The binder covers a mixed surface of an HI1506-related protein from Pseudomonadota, made of strands, a helical stretch and the loops around them. It is an antibody Fv, with residues numbered sequentially along each chain. Nothing here has been assayed: all structures and effects on binding are a model's predictions.

Target: MPQFIRITAKPREGFRRAGMHHPATAVDHPIDTLSDEDIAALKGEPRLIVETVEIDTPAPAKKVPAKKVAQTK

Starting design and first lead: VH: EVQLLESGGGLVQPGGSLRLSCAASGFTLSSQLISWVRQAPGKGLEWVSAIIGRGSYAYYADSVKGRFTISRDNSKNTLYLQMNSLRAEDTAVYYCARFTPFGSGGRTLWGRGTLVTVSS VL: QSVLTQPPSVSAAPGQKVTISCSGSSSNIGYLGISWYQQLPGTAPKLLIYDSDQRPSGIPDRFSGSKSGTSATLGITGLQTGDEADYYCGTLVSDGISRVFGGGTKLTVL

This is the structural model for those sequences.
């Protein structure tokens, strides 16, 4: 399953970090689109709650192209 | 300069196939969430498909599932959309777009589009 | 129809102000925020506003954005004839991957 980073800002108005405004409600971002530096900055930010989660997003094709196995074009 | 350039559009009959390409320059596709978005003539924007950067995970709108396949060739820094079983309603300008909000490259970037016409 | 609802058209005279609304739900606008795109005739869309109220470099400050709950607004002051275009709102869906767009608003400068 793909990994996501779940980010929730502690301030009610949200908080801007790593080039983005984060709301006070949890939002999931694909971890693969983040640099290691962005991940470290977000995890080290005391005004953010940051978790790594695995989310099973409903689309049959999203896991089929993995590896050398059997994805035909 | 940072750029996306689509190609491969053209005229095709219903039931036919076509492969679109999106060449990236000025940045590396492999760590980016890249999407295909289409626009039928005189209509609005419709998200079609996306591929996540480092993984092999592909995502599709319901209207194209089972018919379209998104893929990436990292050695050519190019995104592809294989379109099979084409229908008249697939007629549109197809854009590739980067919707990556983080880091110094966090701005949305659009290609100039390539026209696909599905007609008998 | 479009998941995000925009008025089909708006118009105003040069120098005036317009607002363009975008209404959605908690699973899109209420989830993260909104971007606005300008599409001049015959061209690709261009990012106008991101994160609901941020302007990219090169976008003049007469373009502004705001969001409240599940609704967003694009404001344009000091209208110019070159602002005639289609304007789309768009955002990430709560699945973290999919995107949805408004049906577009045609701006006419009279």
């Amino acid at each position: 399953m793909p990994q996501f980073i779940r980010i929730t800002a502690k301030p009610r108005e949200g908080f801007r970090r790593a080039g983005m405004h984060h709301p006070a409600t949890a939002v999931d971002h694909p971890i693969d689109t983040l640099s290691d530096e962005d991940i470290a900055a977000l995890k080290g930010e005391p005004r953010l709650i940051v978790e790594t989660v695995e989310i099973d997003t409903p689309a049959p094709a999203k896991k089929v192209p993995a590896k050398k196995v059997a994805q035909t074009k | 300069e940072v750029q996306l350039l689509e190609s491969g559009g053209g005229l095709v009959q219903p039931g036919g196939s076509l492969r679109l390409s999106c060449a990236a320059s000025g940045f590396t596709l492999s760590s980016q969430l890249i999407s295909w978005v289409r626009q039928a003539p005189g209509k609005g924007l419709e998200w079609v498909s996306a591929i996540i950067g480092r993984g092999s995970y592909a995502y599709y709108a319901d209207s194209v599932k089972g018919r379209f396949t998104i893929s990436r060739d990292n050695s050519k820094n190019t995104l592809y959309l294989q379109m099979n079983s084409l229908r008249a309603e697939d007629t549109a300008v197809y854009y590739c777009a980067r919707f990556t909000p983080f880091g110094s490259g966090g701005r949305t970037l659009w290609g100039r589009g390539t026209l696909v016409t599905v007609s008998s | 129809q479009s998941v995000l609802t925009q008025p089909p058209s708006v118009s105003a005279a040069p120098g005036q102000k317009v607002t363009i609304s975008c209404s959605g739900s908690s699973s899109n606008i209420g989830y993260l925020g909104i971007s606005w795109y300008q599409q001049l005739p015959g061209t690709a869309p261009k990012l106008l506003i991101y994160d609901s109220d941020q302007r990219p470099s090169g976008i003049p400050d007469r373009f502004s954005g705001s969001k409240s709950g599940t609704s967003a607004t694009l404001g344009i002051t000091g209208l110019q004839t070159g602002d005639e275009a289609d304007y789309y709102c768009g955002t990430l869906v709560s699945d973290g991957i999919s995107r949805v767009f408004g049906g577009g608003t045609k701006l006419t400068v009279l």

## Candidate 1: light-chain 97

Is light-chain I97->T predicted to favour binding or disfavour it? It strongly disfavours it, and the starting design stays. In CDR-L3, I97 rests against target F4, on a strand. With threonine, the model cannot place the binder reliably. A smaller, polar side chain is probably a poor partner for that aromatic ring.

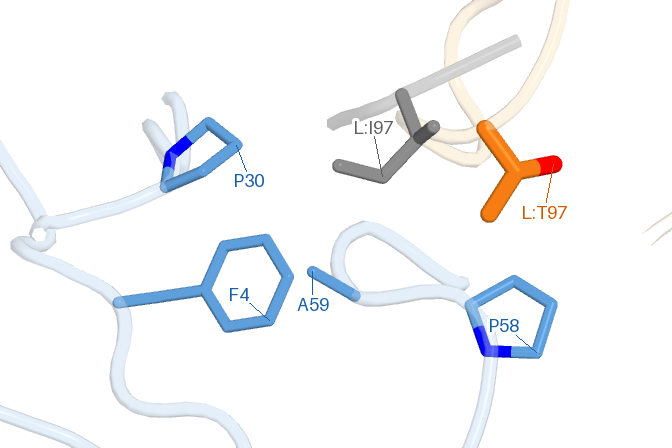
Light-chain I97->T near target F4 and P30, with the old side chain gray, the new one orange and target residues blue. Only one of the repeated predictions is pictured each time, with dashes for its possible hydrogen bonds; some don't hold up in repeat predictions, and the text doesn't count them.

## Candidate 2: CDR-H1, CDR-H2 and CDR-L3

Do heavy-chain L33->N, S56->N and Y57->F, with light-chain D95->Y, strengthen or weaken the modelled complex? They weaken it and are dropped. In the current lead, heavy-chain L33 meets target T33, heavy-chain Y57 covers target M1 and P2, heavy-chain S56 has no lasting contact, and light-chain D95 grazes target F4 and T57. The candidate's placement is uncertain, and no single mutation can be blamed.

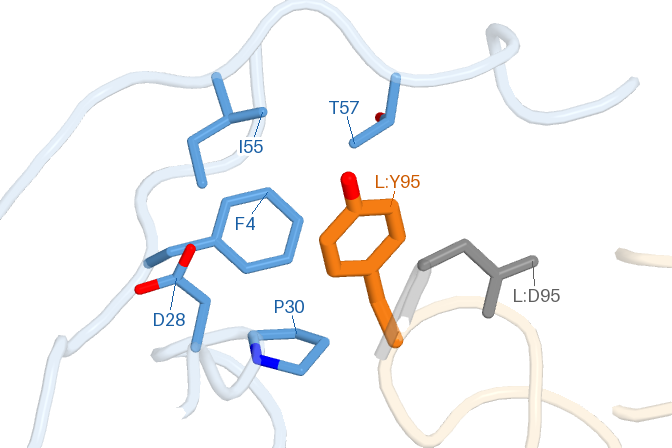
Light-chain D95->Y near target F4, I55 and T57.

## Candidate 3: heavy-chain 57

Is heavy-chain Y57->W predicted to be better, worse or a tie? About a tie, so tyrosine stays. Both rings lie against target M1 and P2, suggesting that either aromatic suits the target's N-terminus. The binder shifts and adds contacts, including heavy-chain F102 with target I7, without clear benefit.

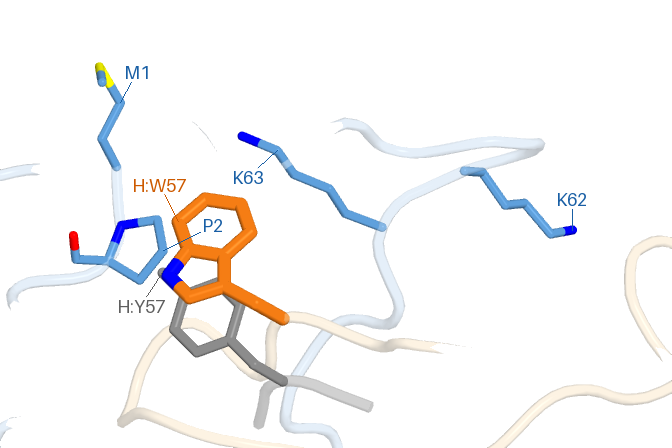
Heavy-chain Y57->W beside target M1 and P2.

## Candidate 4: heavy-chain 52 and 57

What would you expect heavy-chain I52->Y and Y57->I to do to binding strength, if anything? They probably weaken it, and neither is kept. These CDR-H2 residues touch target P30 and the target's N-terminus, respectively, but the candidate has no dependable binding geometry. Crowding at 52 or losing the ring at 57 could be responsible.

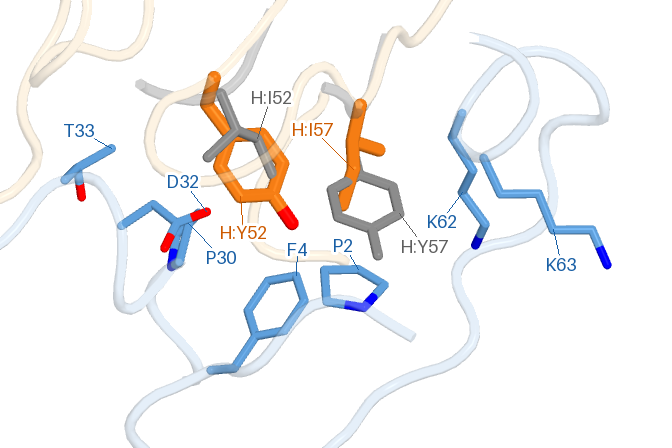
Heavy-chain I52->Y and Y57->I, laid onto the earlier pose, near target P2, P30 and D32.

## Candidate 5: light-chain 95

How should light-chain D95->F rank against the current lead in predicted binding? Above it, and it becomes the lead. Aspartate only skims target F4 and T57, whereas phenylalanine settles against target F4, I55, T57 and P58. This largely nonpolar patch probably prefers a ring to a charge.

The binder also shifts. Heavy-chain A58 gains a backbone hydrogen bond with target A61, while light-chain Y31 loses its bond to the backbone of target D28.

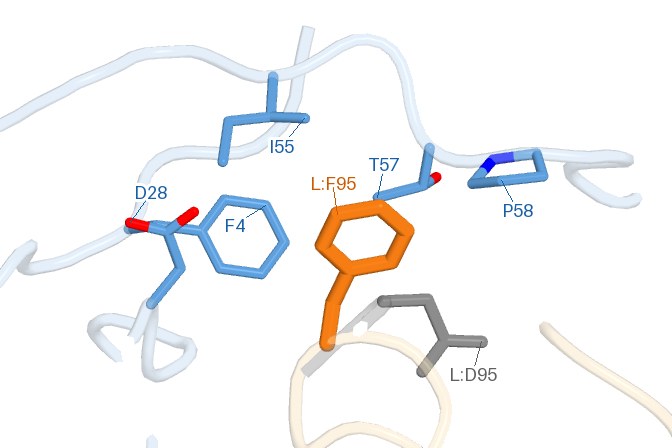
Light-chain D95->F among target F4, I55, T57 and P58.

## Candidate 6: heavy-chain 53

Does predicted binding survive heavy-chain G53->R intact? No, it weakens sharply, so glycine stays. The backbone of G53, in CDR-H2, hydrogen-bonds to target D32. Arginine might seem a natural partner for that acid, yet the model finds no convincing placement. So close an approach may leave no room for a long side chain.

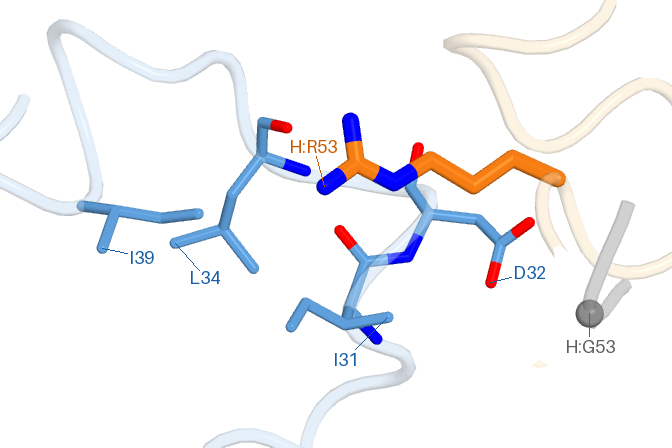
Heavy-chain G53->R, laid onto the earlier pose, near target I31, D32 and L34.

## Candidate 7: heavy-chain 52

Does heavy-chain I52->A favour or disfavour binding in the model? It disfavours it and is set aside. In the current lead, isoleucine lies against target P2 and D32, while alanine keeps only a glancing contact with D32. A methyl group seems too short to fill this space.

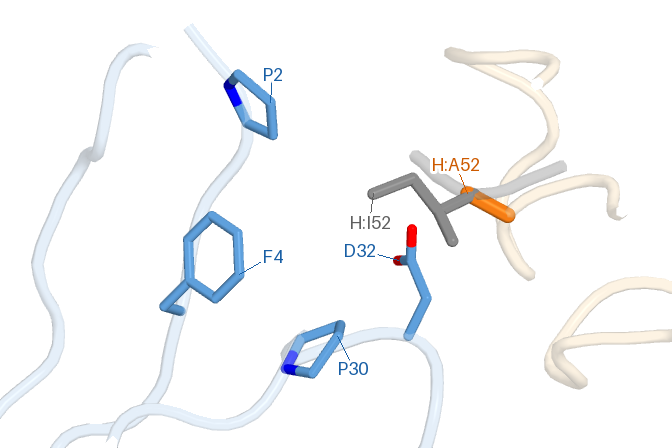
Heavy-chain I52->A near target P2, P30 and D32.

## Candidate 8: heavy-chain 59

Does heavy-chain Y59->M strengthen or weaken the computed complex? It weakens it greatly, and tyrosine is retained. This CDR-H2 residue hydrogen-bonds to target T57 and leans on T57 and P60 in the same target loop. With methionine, the binder's position becomes uncertain. The flat ring, the hydroxyl or both are probably needed.

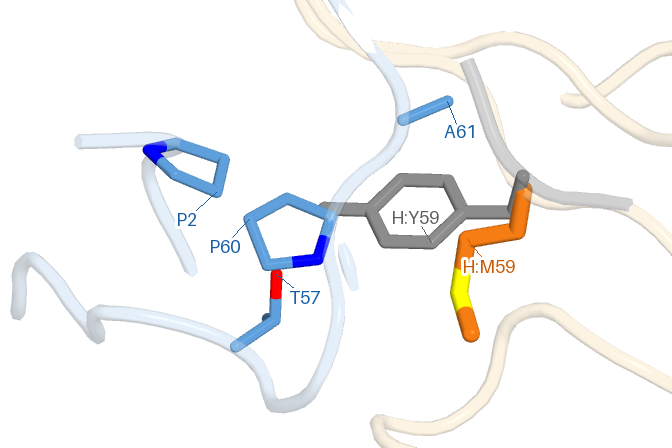
Heavy-chain Y59->M, laid onto the earlier pose, near target T57 and P60.

## Candidate 9: heavy-chain 101

Is the prediction for heavy-chain P101->I better, worse or a tie? Roughly a tie, and the lead is unchanged. Proline, in CDR-H3, touches target M20 and T33, and isoleucine keeps just M20. Nonpolar contact with the methionine may be what matters, and either residue supplies it.

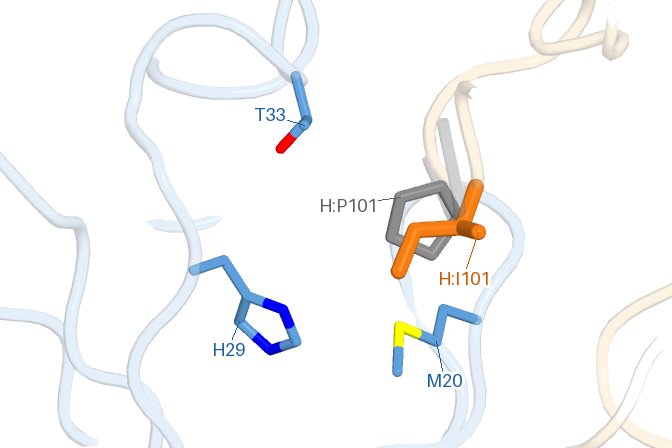
Heavy-chain P101->I near target M20 and T33.

## Candidate 10: heavy-chain 33

What would you expect heavy-chain L33->Y to do to binding? It probably weakens it, so leucine stays. In CDR-H1, L33 contacts target P30 and T33 and shares a backbone hydrogen bond with target D32. Tyrosine keeps only T33. Heavy-chain A58 also loses its bond to target A61, and heavy-chain F102 its contact with target T33, suggesting that the larger ring disturbs the wider fit.

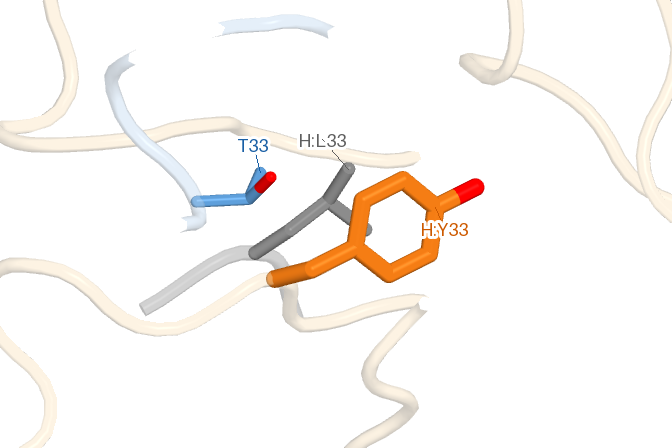
Heavy-chain L33->Y beside target T33, with the old binder laid onto the new pose.

## Candidate 11: heavy-chain 30 and 31

Where do heavy-chain S30->N and S31->R rank against the current lead in predicted binding? Above it, and both carry forward. Position 30 has no persistent target contact either way. At 31, serine just brushes target D32, whereas arginine forms a salt bridge with target D36 in the helical stretch. Elsewhere, heavy-chain R107 gains a hydrogen bond to the backbone of target G19. The charge pair is a plausible cause, though the mutations are not tested separately.

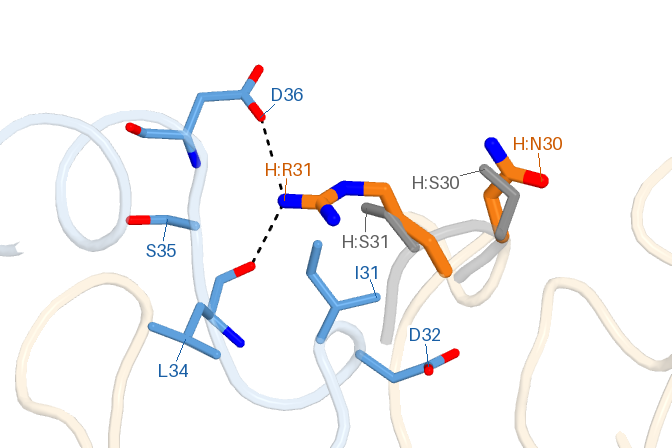
Heavy-chain S31->R and S30->N near target D32, L34 and D36.

## Candidate 12: CDR-H2, CDR-H3 and CDR-L1

Does modelled binding survive heavy-chain R54->Q and G105->E, with light-chain Y31->S and L32->Y? Yes, and it improves, making this the lead. Heavy-chain Q54 hydrogen-bonds through its backbone to target D32, which arginine only skirted. Heavy-chain 105 has no regular target contact before or after.

In CDR-L1, S31 loosens the contact that tyrosine had with target V27. Light-chain Y32 keeps leucine's contact with V27, adds target H29 and hydrogen-bonds to the backbone of target D28. A ring with a hydroxyl plausibly suits this strand, but the credit belongs to the whole set.

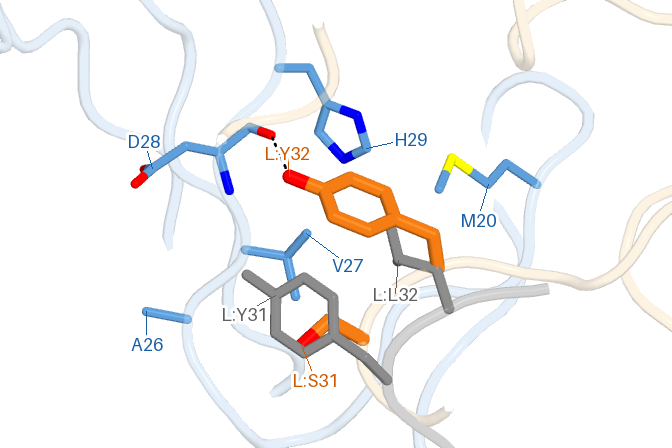
Light-chain L32->Y and Y31->S near target V27, D28 and H29.

## Candidate 13: light-chain 95

Is light-chain F95->I expected to favour binding or disfavour it? It disfavours it, and phenylalanine remains. The ring spans target F4, D28, I55 and T57, while isoleucine reaches only F4 and T57. A new contact between light-chain I97 and target P30 does not compensate. Being nonpolar is apparently not enough here without the ring's breadth.

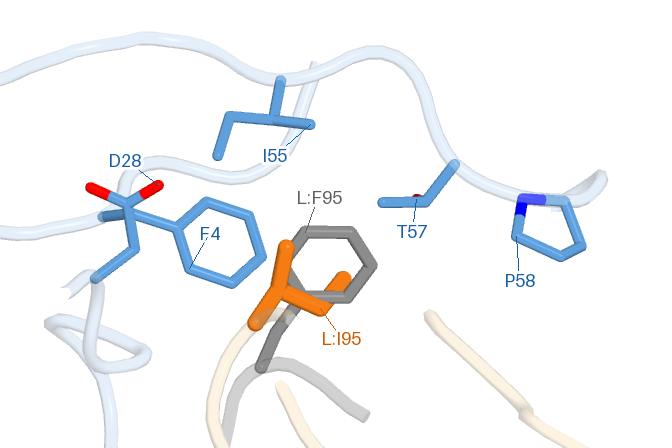
Light-chain F95->I among target F4, D28, I55 and T57.

## Candidate 14: light-chain 99

Does light-chain R99->Y strengthen or weaken the predicted complex? It strengthens it and joins the lead. Neither residue at this CDR-L3 position touches the target consistently, so the contacts do not explain the gain. An effect on loop shape or charge is conceivable.

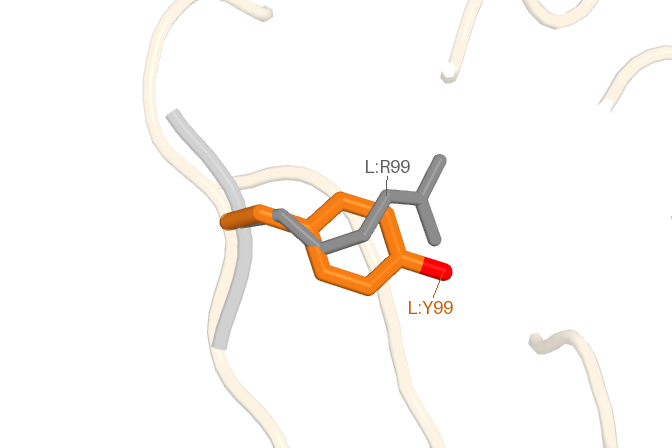
Light-chain R99->Y, with no target residue close enough to draw.

## Candidate 15: heavy-chain 52 and light-chain 31

Is heavy-chain I52->N with light-chain S31->V computed to be better, worse or a tie? Worse, and both are discarded. Light-chain 31 touches target V27 either way. Heavy-chain I52 rests on target P30 in the current lead, but asparagine merely grazes target D32. Nearby contacts rearrange, and heavy-chain Q54 loses its bond to D32. Losing nonpolar bulk at 52 would fit the alanine result, though the valine may contribute.

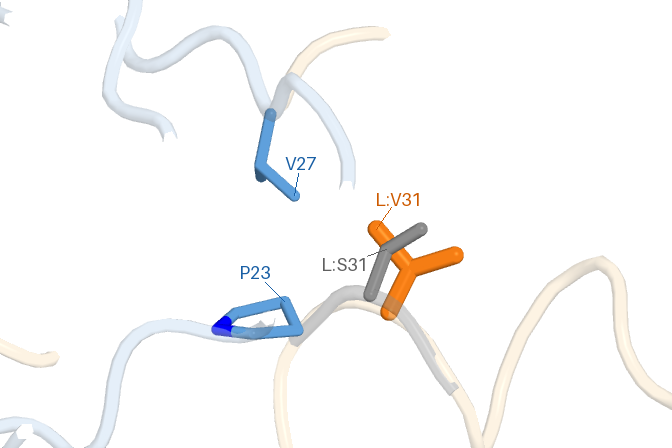
Light-chain S31->V near target P23 and V27.

## Candidate 16: position 31 in both chains

What would you expect heavy-chain R31->S and light-chain S31->T to do to binding strength? They probably weaken it, so the lead holds. Heavy-chain R31 pairs with target D36, lies along target L34 and hydrogen-bonds to its backbone. Serine gives all this up for a faint contact with target D32. Light-chain T31 keeps the contact with target V27, making the missing arginine the likelier, though unproven, cause.

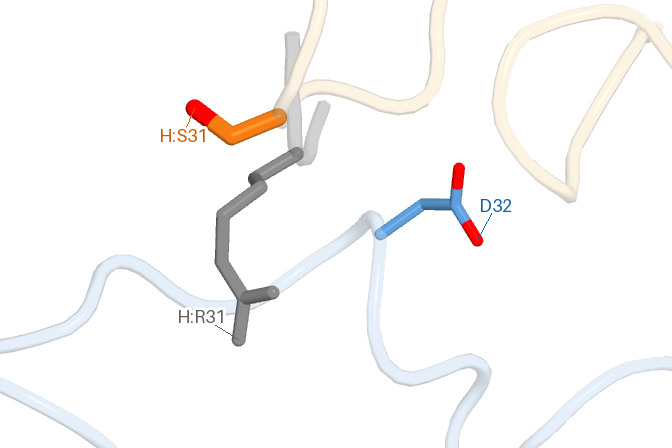
Heavy-chain R31->S near target D32, with the old binder laid onto the new pose.

## Candidate 17: light-chain 32

How should light-chain Y32->W rank against the current lead in modelled binding? Below it, so tyrosine stays. Tryptophan still meets target V27, but trades tyrosine's packing against target H29 and its bond to the target D28 backbone for a hydrogen bond to H29. Despite extra CDR-L3 contacts with target P30 and P58, tyrosine's shape and hydroxyl seem to suit this strand better.

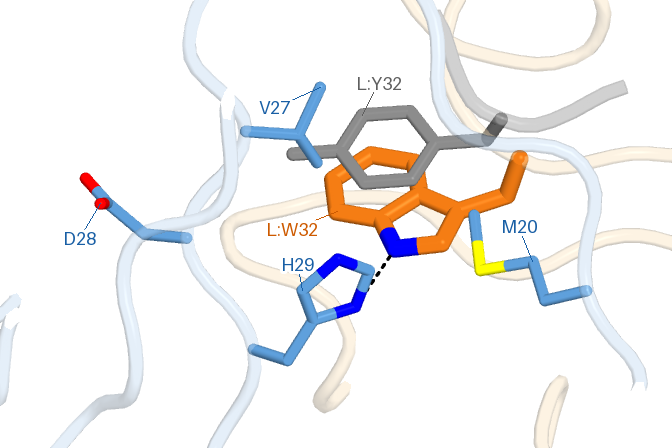
Light-chain Y32->W near target V27, D28 and H29.

## Candidate 18: heavy-chain 51 and 55

Does computed binding survive heavy-chain I51->K and G55->R intact? No, it weakens severely, and neither is adopted. Neither CDR-H2 position holds a target contact before or after, yet the binder shifts. Despite some new contacts with target D32 and T33, heavy-chain R31 loses its salt bridge with target D36, and heavy-chain G53 its bond to D32. The long, charged residues may distort the loop.

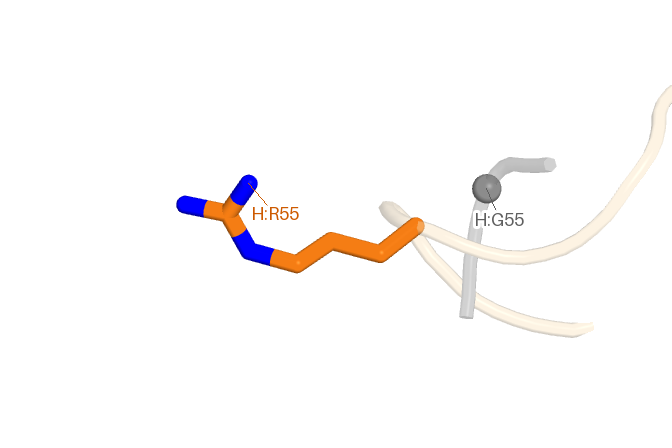
Heavy-chain G55->R, with no target residue near enough to be shown.

## The resulting design

Candidate 14 is the best overall, with a confidently modelled interface and far better predicted binding than the start. It carries heavy-chain S30->N, S31->R, R54->Q and G105->E, and light-chain Y31->S, L32->Y, D95->F and R99->Y.

Final design: VH: EVQLLESGGGLVQPGGSLRLSCAASGFTLNRQLISWVRQAPGKGLEWVSAIIGQGSYAYYADSVKGRFTISRDNSKNTLYLQMNSLRAEDTAVYYCARFTPFGSEGRTLWGRGTLVTVSS VL: QSVLTQPPSVSAAPGQKVTISCSGSSSNIGSYGISWYQQLPGTAPKLLIYDSDQRPSGIPDRFSGSKSGTSATLGITGLQTGDEADYYCGTLVSFGISYVFGGGTKLTVL

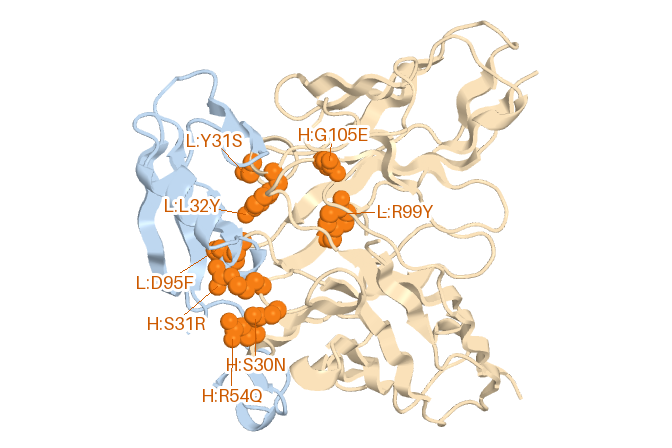
The whole final complex, with the target pale blue, the binder pale orange and side chains that differ from the start as orange spheres.

## What this target wants

Around target F4, the predictions favour nonpolar cover: isoleucine at light-chain 97 and a broad phenylalanine at light-chain 95. They favour tyrosine at light-chain 32 for the target's V27–H29 strand and at heavy-chain 59 for target T57. Target M1 and P2 accept tyrosine or tryptophan at heavy-chain 57, and target M20 accepts proline or isoleucine at heavy-chain 101.

Near the helical stretch, the preferred designs reach target D36 with arginine at heavy-chain 31 and meet target D32 with the backbones of heavy-chain G53 and Q54. Medium-sized aliphatic residues at heavy-chain 33 and 52 fit against target T33 and P30. Light-chain Y99 is also favoured, for reasons the contacts leave open.

Heavy-chain F102 sits among target I7, M20, H22, H29, L34 and L42, and light-chain D51 forms a salt bridge with target R16. Both look central, but neither is varied here.

The predictions argue against shrinking the side chains around target F4 or at heavy-chain 52, removing the ring at heavy-chain 59, enlarging heavy-chain 33 or light-chain 32, and putting long, positively charged residues in place of the CDR-H2 glycines.